# Reading a nanobody's interface with GroES, mutant by mutant

The starting design is a 113-residue nanobody that sits against strands and loops of the bacterial co-chaperonin GroES, using CDR2, CDR3 and part of its framework.

GroES target: MKVVPLGDKLVVKRLESAERTAGGILLPDAARDKPQQGRVLSVGDGRLLPDGTRAALEFNEGDRVVFSNYSGAEVTIDDEKLLILNSDDVLAIVR

Starting nanobody: EVQLVESGGGVVQPGGSLRLSCVASRITVSLVLMAWYRQTPGNQRDWLATIEPGGDTIYADSVKGRFTVSRDNAKNTVYLQMNSLRPEDTALYYCRDETNDYWGQGTLVTVSS

This is the structural model for those sequences.
Amino acid sequence: MKVVPLGDKLVVKRLESAERTAGGILLPDAARDKPQQGRVLSVGDGRLLPDGTRAALEFNEGDRVVFSNYSGAEVTIDDEKLLILNSDDVLAIVR
Amino acid sequence: EVQLVESGGGVVQPGGSLRLSCVASRITVSLVLMAWYRQTPGNQRDWLATIEPGGDTIYADSVKGRFTVSRDNAKNTVYLQMNSLRPEDTALYYCRDETNDYWGQGTLVTVSS
């Protein structure tokens, strides 16, 4: 099944950080304050503008993105945890 | 110096299977994000799959259900099992350490009847 984001939204799969993989334990306070990374799985068709055109998003499937720790809405589809982000919540693309 | 060496590419008929290998040196594959990409002439490299340090895997839609990424930590090696191959899977396949931004040289896969 494919989740199709609307407008300026992205579907992102949250990625493990190096700190989380050391011993397999989340660090409570430090981990919650750091920006998160994710893999873009799907990209919306852009925010509708007043002139009727869409502002295309500058993301592609496969991009690795950095976003703030409290951004987005989590959903579980077919036992897969996904994150729906607004494009404005993305801080950077990691190349 | 870090080296990633891909192997296992070749010529295969449509519907066939291949297993690619990526042997790493000077990094530990279980501690980084390891990924497979492919590239056709004149195009950017396309992300295919990632295996995370904890072992979780993530796939691009175009290969989900047909390709499987896996890892053998004792051999410091990452694999890409490619099943149900199609002519559009013809490409140069790269292994990448995404955490440290290292690329292999690539291994060519040709799918033709």
């Amino acid at each position: 099944m494919k989740v199709v984001p609307l407008g300026d939204k992205l579907v992102v799969k949250r990625l493990e950080s190096a700190e989380r993989t050391a011993g397999g334990i989340l660090l409570p306070d430090a981990a919650r304050d750091k920006p998160q990374q994710g893999r873009v799985l799907s990209v919306g068709d852009g925010r509708l503008l007043p002139d009727g055109t869409r502002a295309a998003l500058e993301f592609n499937e496969g991009d690795r993105v950095v976003f703030s720790n409290y951004s987005g809405a989590e959903v579980t589809i077919d036992d897969e945890k996904l994150l729906i982000l607004n494009s404005d919540d993305v801080l950077a693309i990691v190349r | 110096e870090v080296q990633l060496v891909e192997s296992g590419g070749g010529v295969v008929q449509p519907g066939g299977s291949l297993r690619l290998s990526c042997v790493a040196s000077r990094i530990t594959v279980s501690l980084v994000l390891m990924a497979w990409y492919r590239q056709t002439p004149g195009n950017q490299r396309d992300w295919l799959a990632t295996i995370e340090p904890g072992g979780d895997t993530i796939y691009a839609d175009s290969v989900k259900g047909r390709f499987t990424v896996s890892r053998d930590n004792a051999k410091n090696t990452v694999y890409l099992q490619m099943n149900s191959l199609r002519p559009e899977d013809t490409a140069l396949y790269y292994c990448r350490d995404e955490t440290n931004d290292y690329w292999g040289q690539g291994t060519l896969v040709t799918v033709s009847s």

Residues are numbered sequentially along each chain, not by an antibody scheme. All structures and binding effects described here are computed, not measured.

In CDR2, T50 hydrogen-bonds to the target's R39, E52 and G54 meet the target's E16, and I58 rests on the target's K13. In CDR3, E98 reaches the target's R39 and R64. From the framework, W47 lies against the target's R39, L41 and G62, while D61 and K64 form salt bridges with the target's K2 and E80, respectively.

Each mutant is made from, and compared with, the best design so far, called the parent.

## 1. E98V

The binder's E98 forms a salt bridge with the target's R39 and a backbone hydrogen bond to its R64. What happens with valine there?

The mutation is predicted to be very harmful, and the model finds no reliable binding arrangement. Valine is short and uncharged, so loss of the salt bridge is a likely cause.

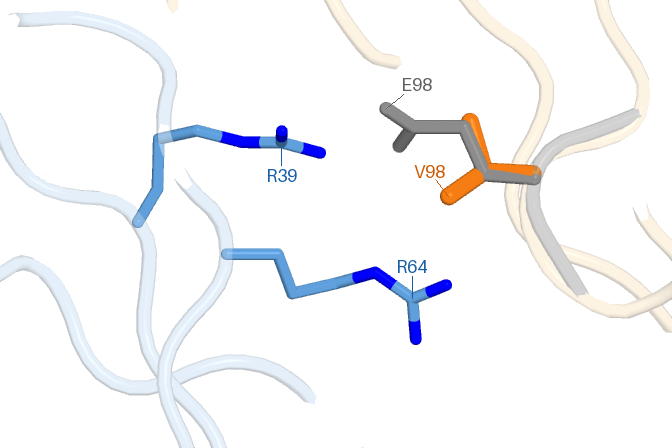
E98V is laid onto the parent's pose near the target's R39 and R64, with the old side chain gray, the new one orange and target residues blue. Each close-up shows one of several predicted models, with close polar atoms joined by dashes; the text follows the consensus of the predictions, so the two can differ.

## 2. P53E

P53, in the binder's CDR2, only grazes the target's E16. How does glutamate fare in its place?

This mutant ranks lower. E53 finds no lasting partner, and the binder's E52 loses its hydrogen bond to the backbone of E16, although I58 gains contact with the target's R39. Another negative charge near E16 may be unwelcome, or the loop may shift.

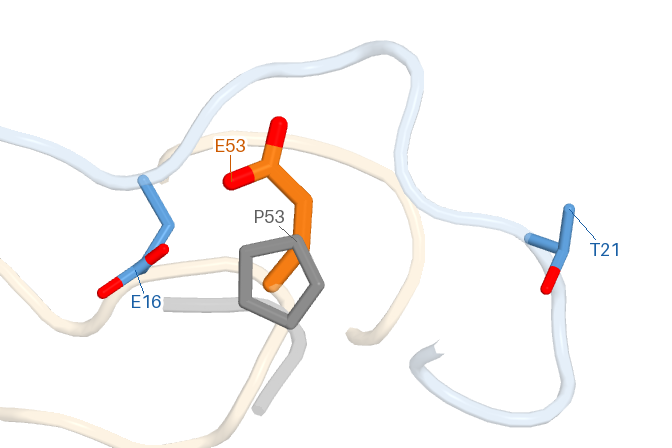
P53E is shown with the target's E16 and T21.

## 3. G54S+D56S

The binder's G54 hydrogen-bonds through its backbone to the target's E16, while D56 has no steady contact. What do two serines do?

The pair is predicted to be helpful, and this mutant becomes the parent. S54 keeps the backbone bond and adds another hydrogen bond to E16, which S56 brushes. The salt bridge between the binder's K64 and the target's E80 is lost. Both the added bond and the removal of an acid near E16 could help, and their effects cannot be separated.

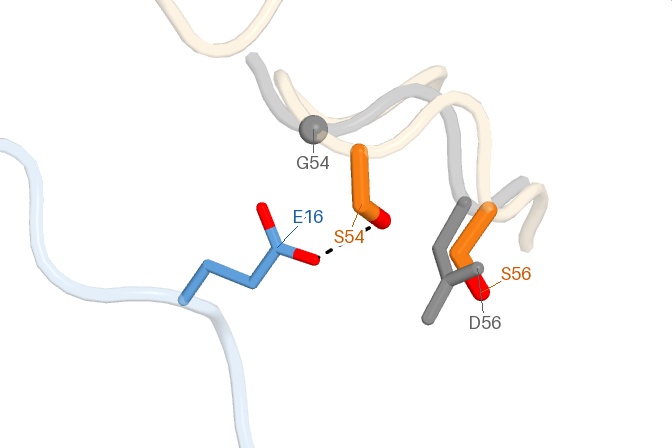
G54S+D56S is shown with the target's E16.

## 4. E98Q

The binder's E98 still pairs with the target's R39 and bonds through its backbone to R64. How does glutamine, similar in shape but neutral, compare?

By the model, the mutant is far less likely to bind, and it has no dependable pose. Since glutamine keeps the length and polarity yet fares as badly as valine, the negative charge is probably what counts.

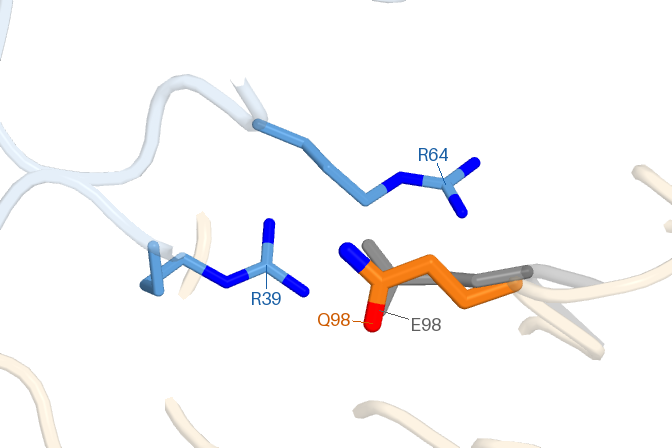
E98Q is laid onto the parent's pose beside the target's R39 and R64.

## 5. I58Y

I58 of the binder lies against the target's K13. What follows from a larger, aromatic side chain?

The mutant ranks below the parent. Y58 touches the target's K13, L15 and R39, but the binder's T50 loses its hydrogen bond to R39. The ring may disturb that polar contact at a cost that extra packing does not repay.

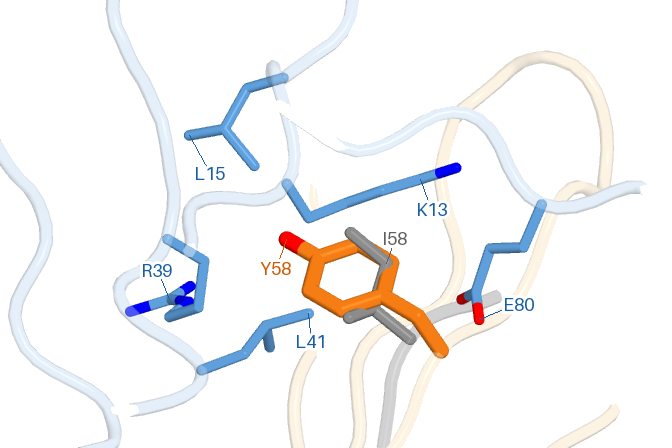
I58Y is shown among the target's K13, L15, R39, L41 and E80.

## 6. L33K+R96L

L33 in CDR1 lightly touches the target's L15 and E16, and R96 in CDR3 sits near the target's like-charged R64 and R95. What if the first gains a positive charge and the second loses one?

The prediction is that this is very harmful, and no convincing complex emerges. Lysine may suit the greasy L15 poorly, or R96 may do something useful despite its neighbors. Either mutation could be responsible.

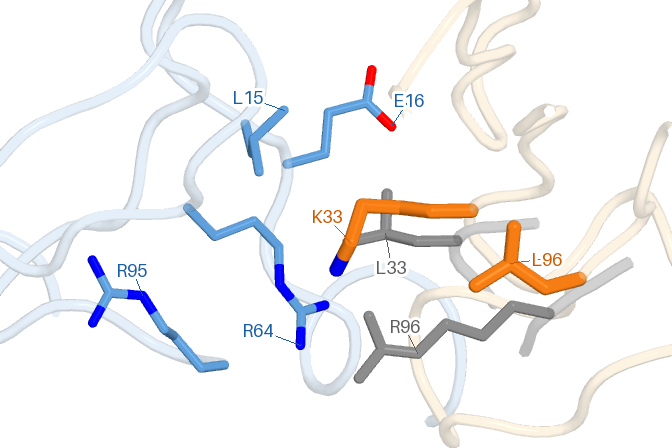
L33K+R96L is shown with the target's L15, E16, R64 and R95.

## 7. L31D+L33I

The binder's L31 skims the target's R20, as L33 does L15 and E16. How do aspartate and isoleucine perform at these CDR1 positions?

Together they rank lower. Both keep the same faint contacts, and D31 forms no salt bridge with R20. The binder's E98 even gains one with the target's R64, so the contacts do not explain the decline.

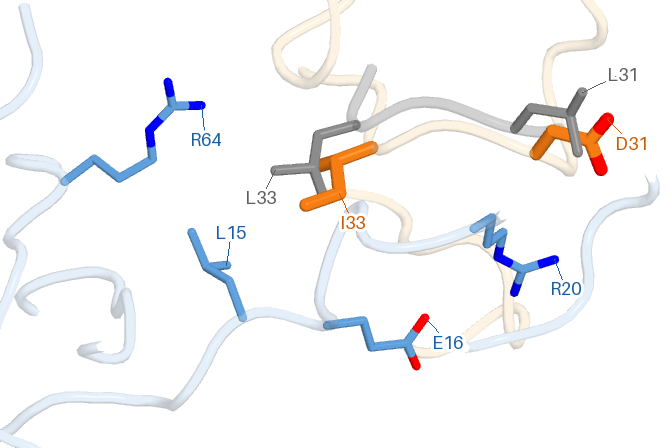
L31D+L33I is shown with the target's L15, E16, R20 and R64.

## 8. L31W

The binder's L31 has only its slight contact with the target's R20. What does tryptophan change?

The mutation is predicted to be harmless but brings no clear gain, so the parent stays. W31 does settle against R20, as aromatic rings often do with arginine. That contact may be too peripheral to matter.

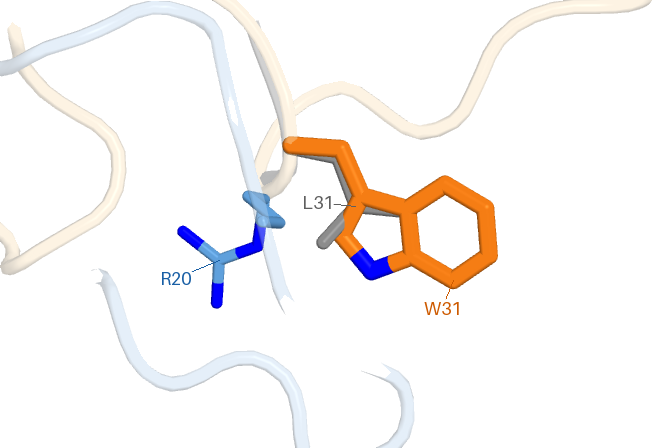
L31W is shown beside the target's R20.

## 9. D101P

D101, in the binder's CDR3, makes no sustained contact with the target. What is the effect of proline?

The model finds this mutant less likely to bind. P101 makes no steady contact either, so the contacts offer no explanation. Proline restricts the backbone and might alter the loop that carries E98.

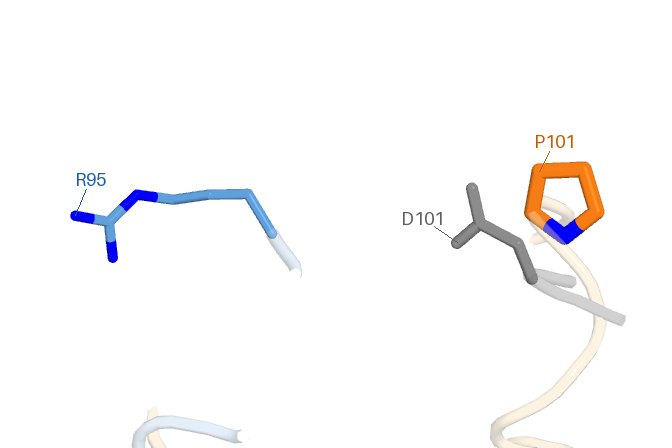
D101P is shown with the target's R95.

## 10. E52Q

The binder's E52 lies against the target's E16 and hydrogen-bonds to its backbone, bringing two negative charges close. What happens when the acid becomes an amide?

The mutant ranks higher and is the new parent. Q52 keeps the backbone bond and packs against both L15 and E16 of the target. It probably preserves the fit while relieving the repulsion. The same swap that is so costly beside an arginine at position 98 thus helps beside a glutamate.

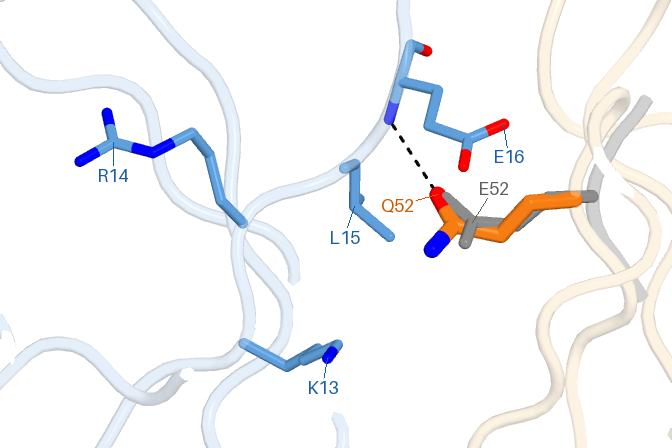
E52Q is shown with the target's K13, R14, L15 and E16.

## 11. T50Y

T50 of the binder hydrogen-bonds to the target's R39. How does tyrosine, which also carries a hydroxyl, compare?

It is predicted to be very harmful, leaving the binder without a trustworthy pose. The ring holds its hydroxyl much farther from the backbone and probably crowds a site suited to a short side chain.

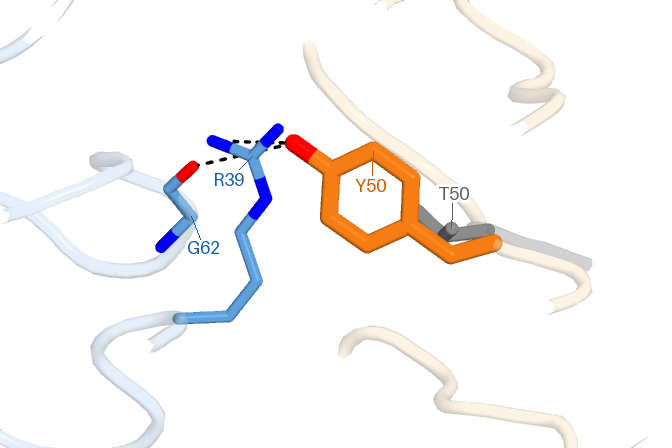
T50Y is shown with the target's R39 and G62.

## 12. P53Q+I58V

In the current parent, P53 rests against the target's E16 and I58 against its K13. What comes of glutamine and valine here?

The ranking is essentially unchanged, and neither mutation is kept. Q53 makes a backbone hydrogen bond to E16, while V58 contacts the target's K13 and L41. Both seem tolerated, though opposing effects could cancel. The contrast with P53E suggests that charge matters more there than losing proline, but the parents differ too.

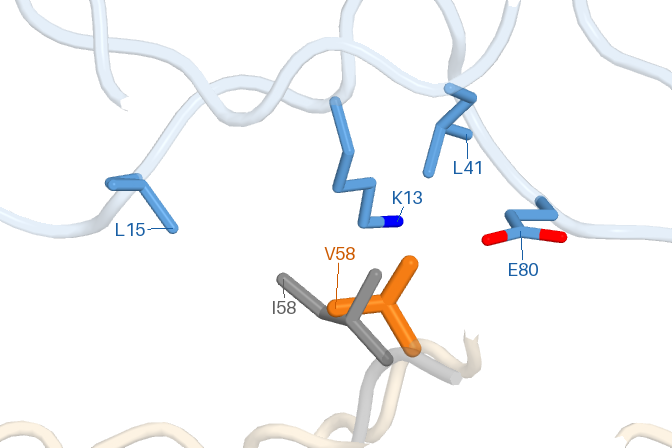
The I58V mutation is shown with the target's K13, L15, L41 and E80.

## 13. I58P

The parent retains I58 against the target's K13. How does proline do at this position?

This mutant ranks far lower. P58 still touches K13, and the binder's Q52 gains a hydrogen bond to the backbone of the target's R14, but the bond from T50 to the target's R39 disappears, as it does with I58Y. Proline lacks a backbone NH and may distort the strand that runs beside T50.

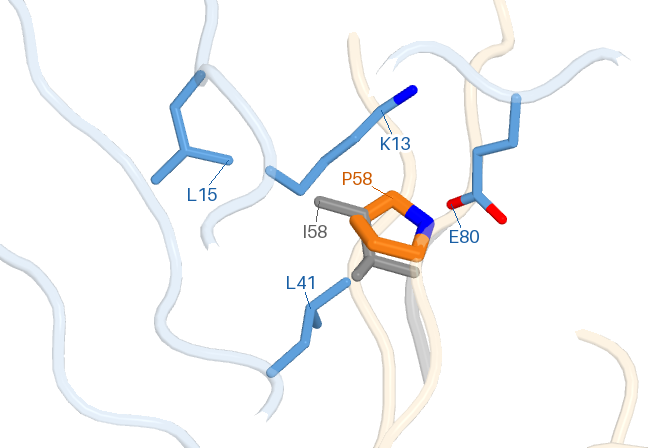
I58P is shown with the target's K13, L15, L41 and E80.

## 14. L31I+Q52R

The binder's L31 now just reaches the target's A18, while Q52 packs against L15 and E16 and bonds to the E16 backbone. What do isoleucine and arginine bring?

Binding becomes much less likely, by the model, and no pose is well supported. Although arginine could in principle pair with E16, it is longer than glutamine and may be repelled by the target's nearby K13 and R14. That makes it the likelier cause, but L31I cannot be cleared.

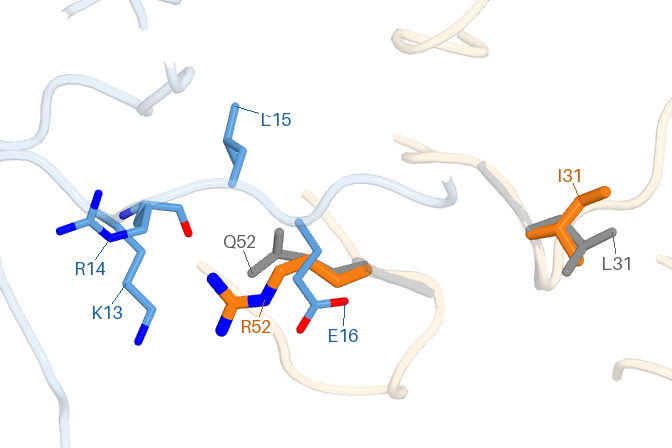
L31I+Q52R is laid onto the parent's pose with the target's K13, R14, L15 and E16.

## 15. S54Y+R96E

The binder's S54 hydrogen-bonds to the target's E16 through both backbone and side chain. R96 sits near the target's R64 and bonds to the backbone of its R95. What happens with tyrosine at 54 and a reversed charge at 96?

The combination is predicted to be very harmful, and the model cannot place the binder with confidence. Tyrosine may be too bulky for the turn, and glutamate cannot donate hydrogen bonds as arginine's side chain can. Both mutants that replace R96 fare badly, but each carries another mutation, so its role stays uncertain.

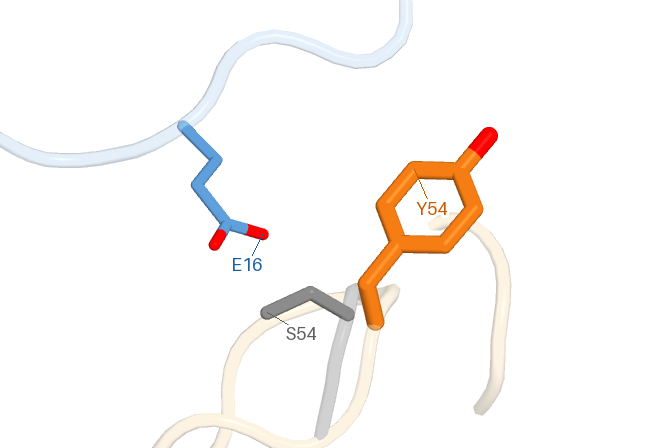
The S54Y mutation is laid onto the parent's pose beside the target's E16.

## 16. T50D

The binder's T50 still holds its hydrogen bond to the target's R39. What does aspartate do there?

By the model, this mutant is more likely to bind, and it takes over as parent. D50 forms a salt bridge with R39. The binder's W47 also gains contact with the target's E61, and E98 adds a salt bridge with the target's R64. Aspartate probably suits the site because it complements the arginine's charge while staying short, unlike tyrosine.

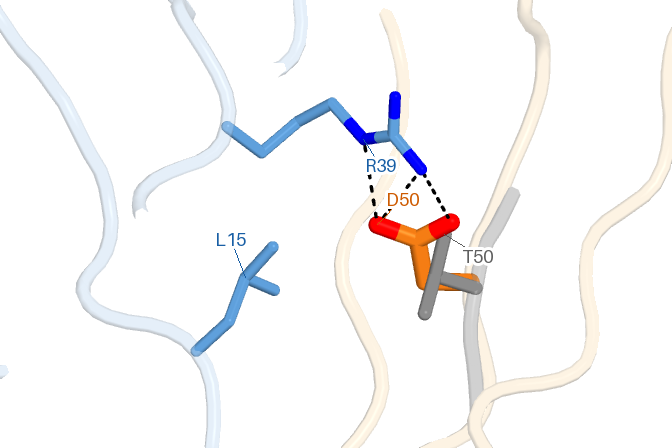
T50D is shown with the target's L15 and R39.

## 17. D50A+S54G

The binder's D50 pairs with the target's R39, and S54 hydrogen-bonds to its E16. How do alanine and glycine compare?

The mutant ranks far below the parent. A50 hardly reaches R39, G54 keeps only the backbone bond to E16, and the binder's W47 loses contact with the target's E61. Losing both polar side chains probably explains the drop, though the share of each is unknown.

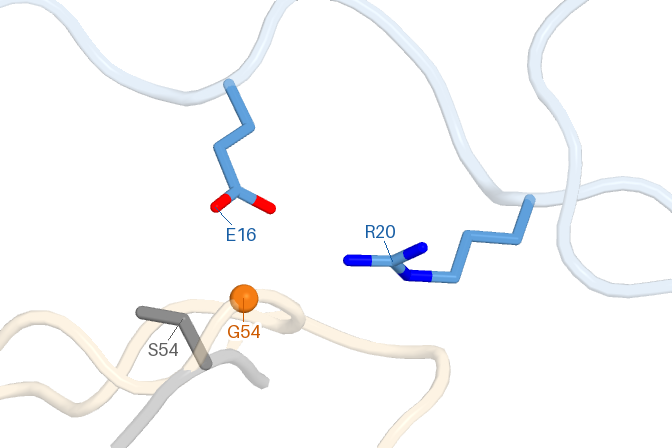
The S54G mutation is shown with the target's E16 and R20.

## What GroES wants from a binder

The best design carries T50D+E52Q+G54S+D56S. It ranks far above the start, and its interface is predicted with confidence.

Final nanobody: EVQLVESGGGVVQPGGSLRLSCVASRITVSLVLMAWYRQTPGNQRDWLADIQPSGSTIYADSVKGRFTVSRDNAKNTVYLQMNSLRPEDTALYYCRDETNDYWGQGTLVTVSS

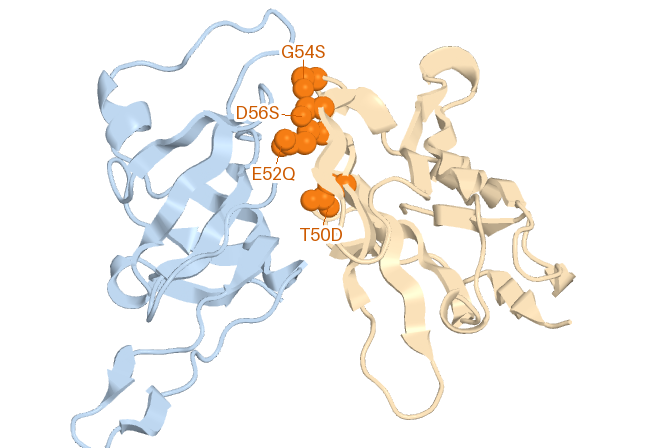
The final complex is shown with the target pale blue, the binder pale orange and side chains that differ from the start as orange spheres.

The predictions favor negative charge facing the target's arginines: a short acid at binder position 50 for R39, and glutamate at 98 for R39 and R64. Around the target's E16, they favor neutral hydrogen-bonding residues, namely glutamine at 52 and the pair of serines at 54 and 56.

A medium-sized, branched hydrophobic residue suits position 58, against the target's K13. L33, which packs against the target's L15, and R96 are best retained, though neither is changed alone. The framework's W47 and D61 also contribute contacts in the model, but no mutant tests them.

The predictions argue against neutralizing 98, placing acids at 52 or 53, putting tyrosine at 50 or 58, and introducing proline at 58 or 101. Large residues at 52 and 54 are suspect on the evidence of double mutants. Extra packing alone, as at 31, brings no predicted gain, while matching each local charge with a side chain that fits does.